The site on this pentapeptide repeat protein from Saccharothrix posed a mixed chemical problem: a binder had to cover aromatic and aliphatic side chains, many of them on loops, while accommodating the histidines, serines and arginine among them.

Target sequence: MSALTAVGALVFTALSLQATRDQIEIAERGQVTDRYSKAVEQLAHPRFEVRLGAVHALEQIARDSEAHRVPVVSVLTSFIRGERHVTTGGGPACEVEEFYDVGSARHDVHAALTAVGRLDGGRAVDLSLSCLDSALLPGARLRCANLDGSSLRQASLIGADLRGASLAGARLDAAESLGPDGAGAVLRGASLAGARLSRATLRNAVLEAVDLAGADLTDAVLAGADLDGANLAGAYVRGADFSGATVDFAAALRAGAIDDYPPAPQACGP

Starting binder, a 79-residue miniprotein: DLEPFAKIVEENKEEIREWIREEAKDKTPKQVFYKGRDILIEEGYKKYKDAPNPLEQIIEGLEVYKKIHKEVFEEIKKE

This is the structural model for those sequences.
């Protein structure tokens, strides 16, 4: 048996092992891609339990496959934003079509936000111009989120963390179908410290015990808002409408609010 | 150790029905629904915020409330 024959056998064996490893890796990628595609399809399922399972499946896929982390975050963010978007003209475009559908879309939205927060390491989520009416977001982690121009009418944000979030021009009042006396979004005990709420509509919002320290409320509509126990120290309130709110403009200034525009915002960071 | 929120809502079904009927005197079904939803979210969050799955408790309680609300307004419609 010659030395050349022995070398040829070793080379052939090494090439065959590499080809087998390549085939196994290709099959494994195909399985993850199939799971991903199925989970994305299930995000559109009419039952919220299936959509919730899809959110959890997508989070697990992103943990198992670094190549899927960015696509999963993108898909979940798109899912949270939904098919409908806030128009510049306003109106009922974001209203929940069936008001009895209280749990299906809103439970999975909170789960999707939680998954994005775990996968993206606390990076600011972009939810600008999103339809989040009636969303159930108690305790949601929305630090530094971009919610500019979004509709959060009737949303529940009890105890949510919105520190440094931007809600410029956001709508947190009641849906028009609930009439002028309808209660707005509920933010009881939320933290909005340093948040931007310039030009936001908070008519009849429940802001009891909210932390608004250093927040930008310039030109915000707070008419009829419940601000009992709210922290307004250092908040910028120039042009804000406190008509009928439980804290009026003069009381806000006595509590340490500032009748001026805020300085340029700093980047929201770790 | 905590009683399920859905069970608490069901145990108070008659009080909830009576409340819905009173509110319905000057409110639409949608207005009554959201008012009761906000009350139940607040009570559920207060009670279960330290539990492992507080949002699940809240949603399960709201599903019971949804059924009660639907029943009451169907009864009112037939009257």

All structures and outcomes were computed, with a prediction rather than an assay deciding each comparison. Every variant was made from the template, the best design up to that point, and all mutations lay in the binder's second and third helices.

The first variant combined P29E and Y34V in helix 2. Pro29 had only grazed target Phe99, while Tyr34 had lain against target Phe99, Gln154 and Leu178 and hydrogen-bonded to Ser134. The predicted effect on binding was an improvement, and both mutations were kept. Glu29 rested on Phe99 and hydrogen-bonded to target Tyr100, whereas Val34 retained only Leu178. The new bond may have outweighed the lost tyrosine contacts, although neither mutation was tested alone.

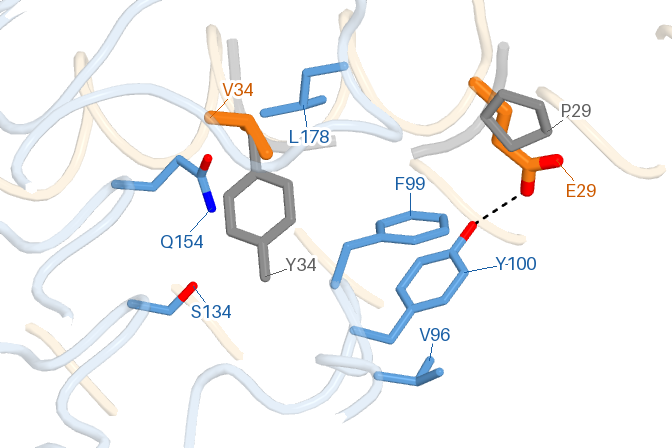
Y34V and P29E near target Phe99, Tyr100 and Leu178, with old side chains in gray, new ones in orange and target residues in blue. Each close-up shows one of several predicted models, with close polar atoms joined by dashes; some don't hold up in repeat predictions, and the text doesn't count them.

E29R and L55Y replaced that glutamate and a helix 3 leucine that touched target His110 and Leu136. With them, the binder was predicted to grip far worse. Arg29 lacked the bond to target Tyr100, while Tyr55 reached target His107 and Pro138 and hydrogen-bonded to His110. The missing bond or the ring's bulk could have been responsible.

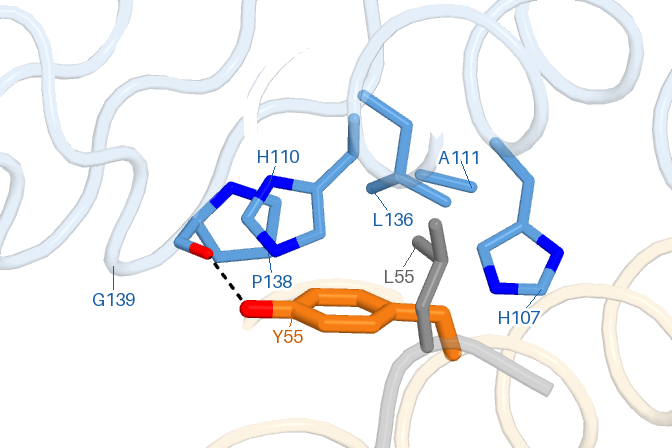
L55Y beside target His107, His110, Leu136 and Pro138.

I41T and L62A shortened Ile41 in helix 2, which met target Leu136 and Ser156, and Leu62 in helix 3, which met target Val102 and Leu136. The computed outcome against the template was a loss. Thr41 shifted to target Pro138 and Ala62 kept only Val102, suggesting poorer nonpolar coverage of Leu136, even though binder Arg37 now touched it.

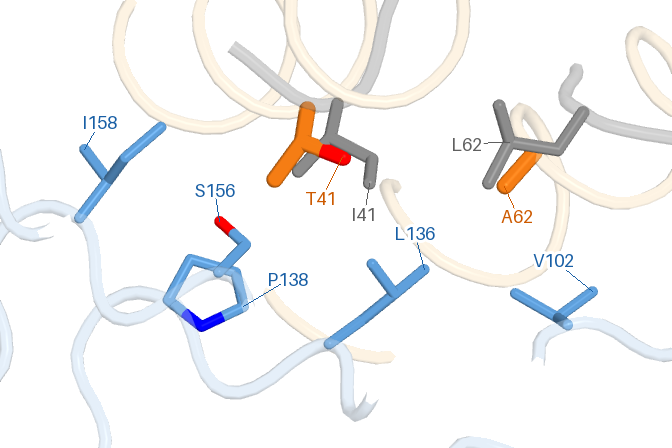
I41T and L62A near target Val102, Leu136, Pro138 and Ser156.

E42D and K66R conserved charge. Glu42 in helix 2 had contacted target Ile158 and formed a salt bridge with Arg188, while Lys66 in helix 3 had lain along target Tyr100 and hydrogen-bonded to its backbone. The modelled variant underperformed the template. Asp42 kept the bridge but lost Ile158, and Arg66 left Tyr100, merely brushing target Val102. Side-chain length and shape apparently mattered as well as charge.

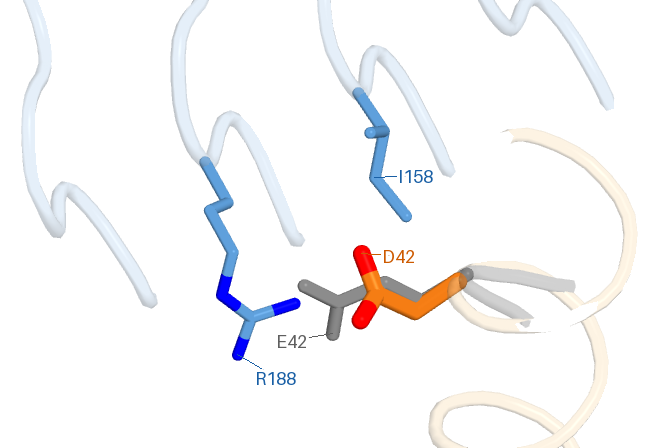
E42D beside target Ile158 and Arg188.

F33L, L55F and E56R came next. Phe33 in helix 2 had nestled against target Phe99, Tyr100 and Val102, Leu55 had met target His110 and Leu136, and Glu56 had skimmed target His56. Predicted binding was impaired. Leu33 lost Val102, Phe55 exchanged Leu136 for target His107 and Pro138, and Arg56 found no stable partner. Reduced coverage at position 33 or another ring at 55 were plausible causes.

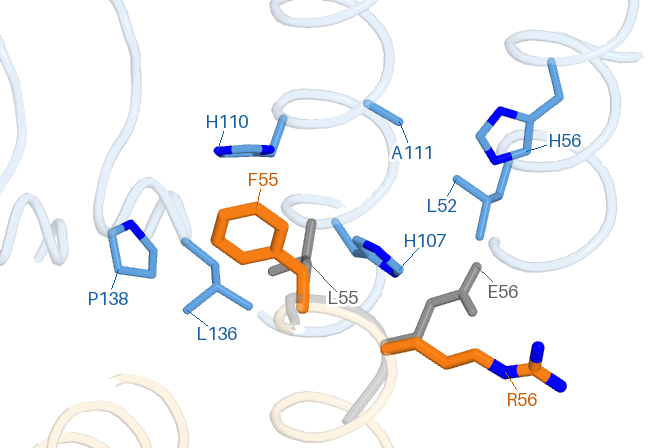
L55F and E56R near target His56, His107, His110 and Pro138.

E42K, I59F and K70W altered the salt-bridging glutamate and two helix 3 residues: Ile59, which contacted target His107 and Leu136, and Lys70, which grazed target Tyr100. The predicted effect was a large reduction in binding. The binder could not be placed reliably, so no contacts explained the result, though repulsion between Lys42 and target Arg188 was a possibility.

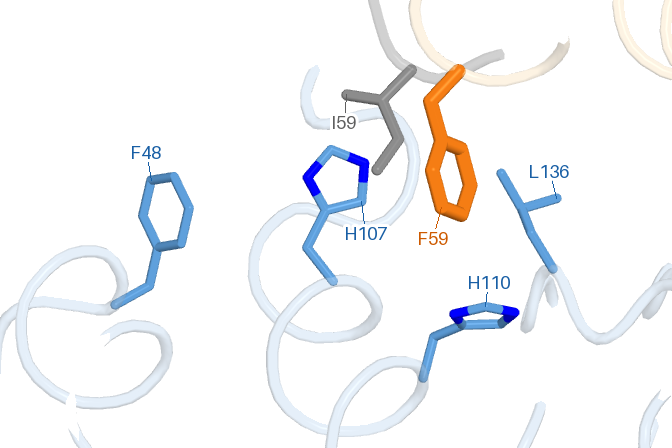
I59F among target Phe48, His107, His110 and Leu136.

K30E, P54M and L55I spanned both helices. Lys30 had touched target Phe99, Pro54 had lacked a steady partner, and Leu55 had met target His110 and Leu136. This binder was predicted to grip better and became the template. Glu30 added target Leu178 and a hydrogen bond to Ser177, while Met54 and Ile55 both reached target Pro138, the latter keeping His110. Either the polar bond or the packing around the proline could have helped.

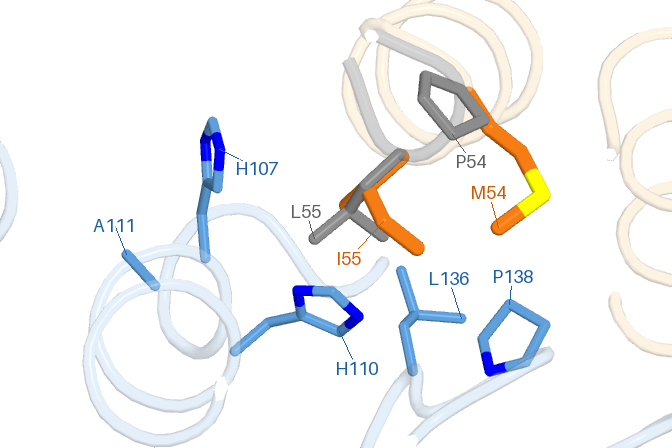
L55I and P54M near target His110, Leu136 and Pro138.

E30K, F33I and I55A changed the binder residues facing target Ser177, the Phe99 loop and the His110–Pro138 patch, respectively. The computed outcome was a large loss. Lys30 preserved the glutamate's contacts, but Ile33 scarcely reached Phe99 and Ala55 made no lasting contact. This pointed to the two smaller hydrophobic side chains as the likelier causes.

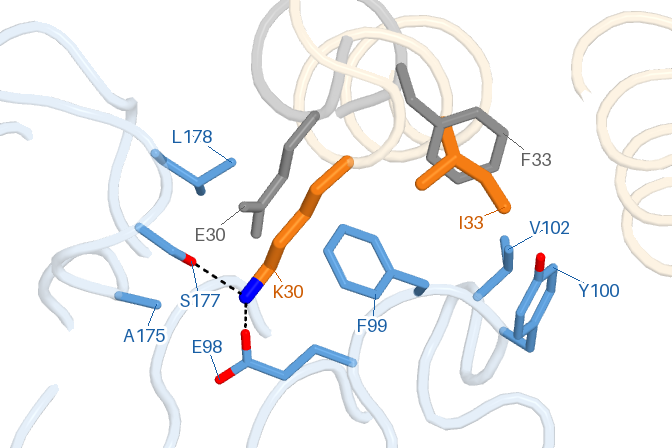
E30K and F33I near target Phe99, Tyr100, Ser177 and Leu178.

E29Q, E63S and K66M removed charges facing one target loop, where binder Glu29 had engaged Phe99 and Tyr100, binder Glu63 had met Val102, and binder Lys66 had met Tyr100. The variant roughly matched the template in the prediction and was not adopted. Gln29 kept the hydrogen bond and Met66 the packing, while Ser63 only brushed Val102, so these charges seemed dispensable.

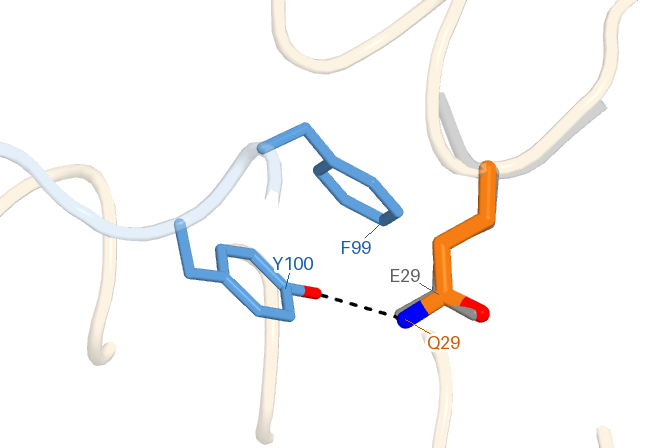
E29Q beside target Phe99 and Tyr100.

I55L and I58Y lay in helix 3, where Ile55 had rested on target His110 and Pro138 and Ile58 had lightly touched target Leu136 and Pro138. Modelled binding was severely impaired. Tyr58 settled on Pro138, but binder residues 54 and 55 both lost it, as though the larger ring had displaced its neighbors.

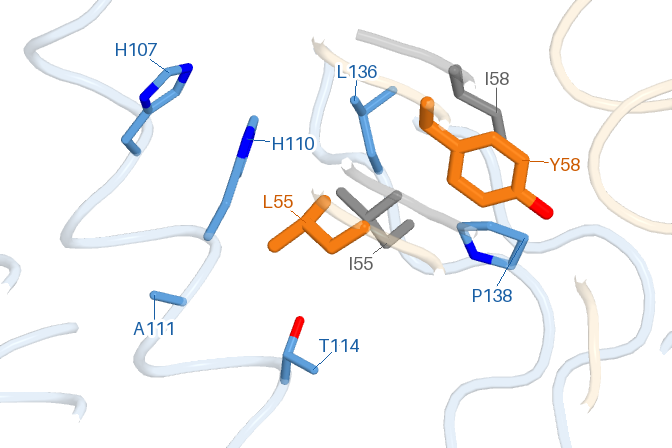
I55L and I58Y near target His110, Ala111, Leu136 and Pro138.

M54V and K70M replaced helix 3 residues that contacted target Pro138 and Tyr100, respectively. Their predicted effect was neutral, and the template was unchanged. Val54 lost its contact while Met70 stayed on Tyr100, suggesting that neither the reach of Met54 nor the charge of Lys70 was essential.

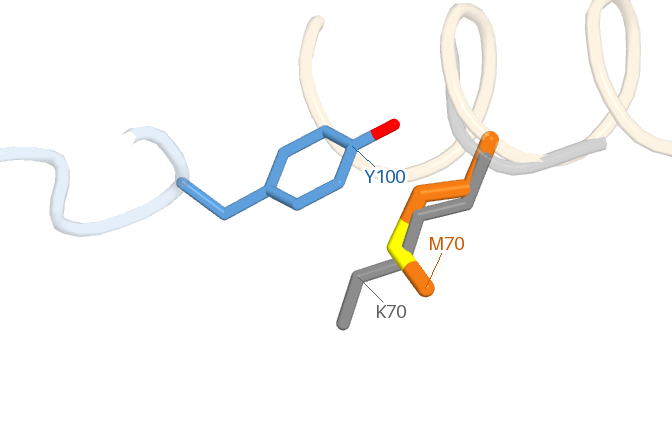
K70M beside target Tyr100.

F33Y added a hydroxyl to the ring facing target Phe99, Tyr100 and Val102, and I58P replaced the isoleucine bordering target Leu136 and Pro138. The binder was predicted to grip far worse. Tyr33 lost Val102, Pro58 had no steady partner, and binder Ile41, Met54 and Ile55 also lost contacts. Proline lacks a backbone amide hydrogen and may have distorted helix 3, although a cost from the hydroxyl was not excluded.

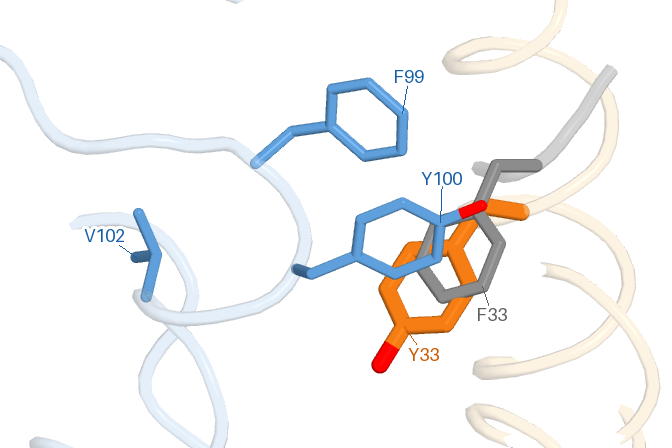
F33Y near target Phe99, Tyr100 and Val102.

I55L and E56L changed the isoleucine on target His110 and Pro138 and a glutamate that now skimmed target His107. Relative to the template, the computed outcome was a loss. Leu55 traded Pro138 for target Leu136, and Leu56 made no stable contact. This was consistent with isoleucine's branching suiting position 55, without isolating that effect.

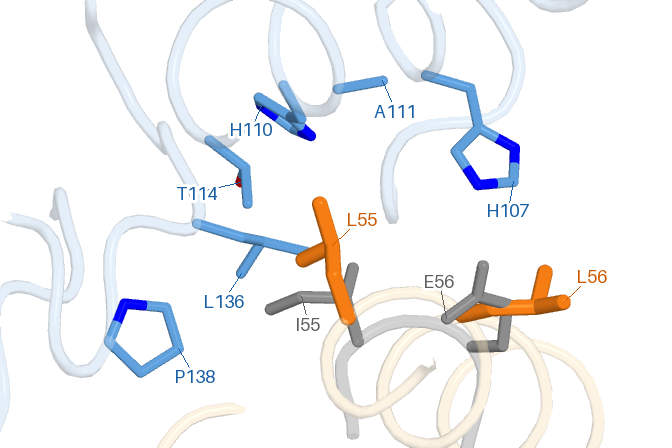
I55L and E56L near target His107, His110, Leu136 and Pro138.

D38K and E42K reversed two charges in helix 2, where Asp38 had touched target Val186 and Glu42 had paired with target Arg188. The modelled variant fell far short of the template. Lys38 contacted target Val186 and Val206, while Lys42 placed a positive charge beside Arg188, probably turning attraction into repulsion.

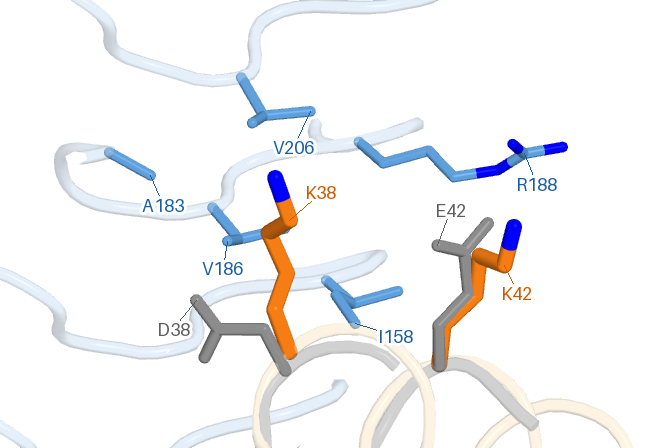
E42K and D38K near target Val186, Arg188 and Val206.

D38N and I41V modified the same aspartate on target Val186 and the isoleucine on target Leu136 and Ser156. Predicted binding was improved, and both mutations were kept. Asn38 stayed on Val186, Val41 moved to target Pro138, and binder Glu56 gained contact with target Leu52. A neutral amide may have been easier to bury against valine. Thr41 had also reached Pro138 in a losing variant, so any benefit from Val41 perhaps depended on its being nonpolar.

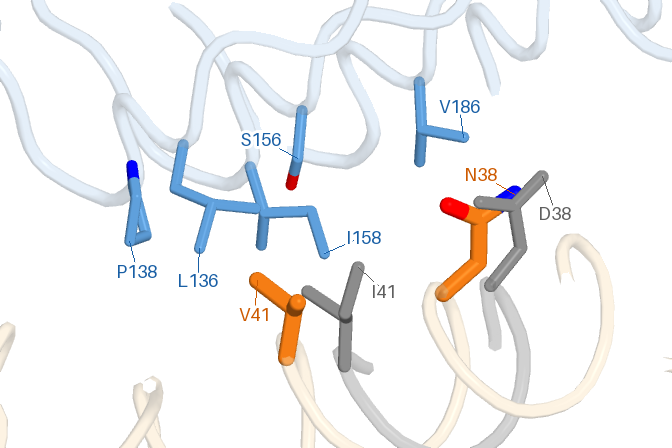
I41V and D38N near target Leu136, Pro138, Ser156 and Val186.

That variant was the best overall. It carried P29E, K30E, Y34V, D38N, I41V, P54M and L55I, had a confidently modelled interface, and was predicted to bind far better than the starting design.

Final sequence: DLEPFAKIVEENKEEIREWIREEAKDKTEEQVFVKGRNILVEEGYKKYKDAPNMIEQIIEGLEVYKKIHKEVFEEIKKE

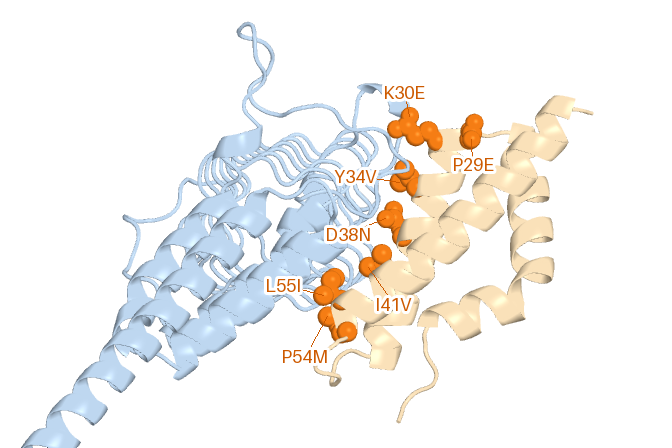
The final complex, with the target in pale blue, the binder in pale orange and side chains that differ from the start as orange spheres.

Taken together, the predictions favored close nonpolar packing flanked by specific polar bonds, although every preference was inferred from combined mutations. At target Phe99 and Tyr100, they favored binder Phe33, a hydrogen-bonding glutamate or glutamine at 29, and long side chains at 66 and 70. Near target Ser177 and Leu178, they favored binder Glu30 and Val34. Around target His110, Leu136 and Pro138, the preferred binder residues were the branched aliphatics Val41 and Ile55. Target Val186 was best matched by a neutral Asn38, and target Ile158 and Arg188 by the reach and negative charge of Glu42. Binder Gln31, Arg37 and His69 supplied further hydrogen bonds, and Tyr45 further packing, but none was varied. The predictions argued against a positive charge at 42, replacing Phe33, rings or alanine at 55, and tyrosine or proline at 58.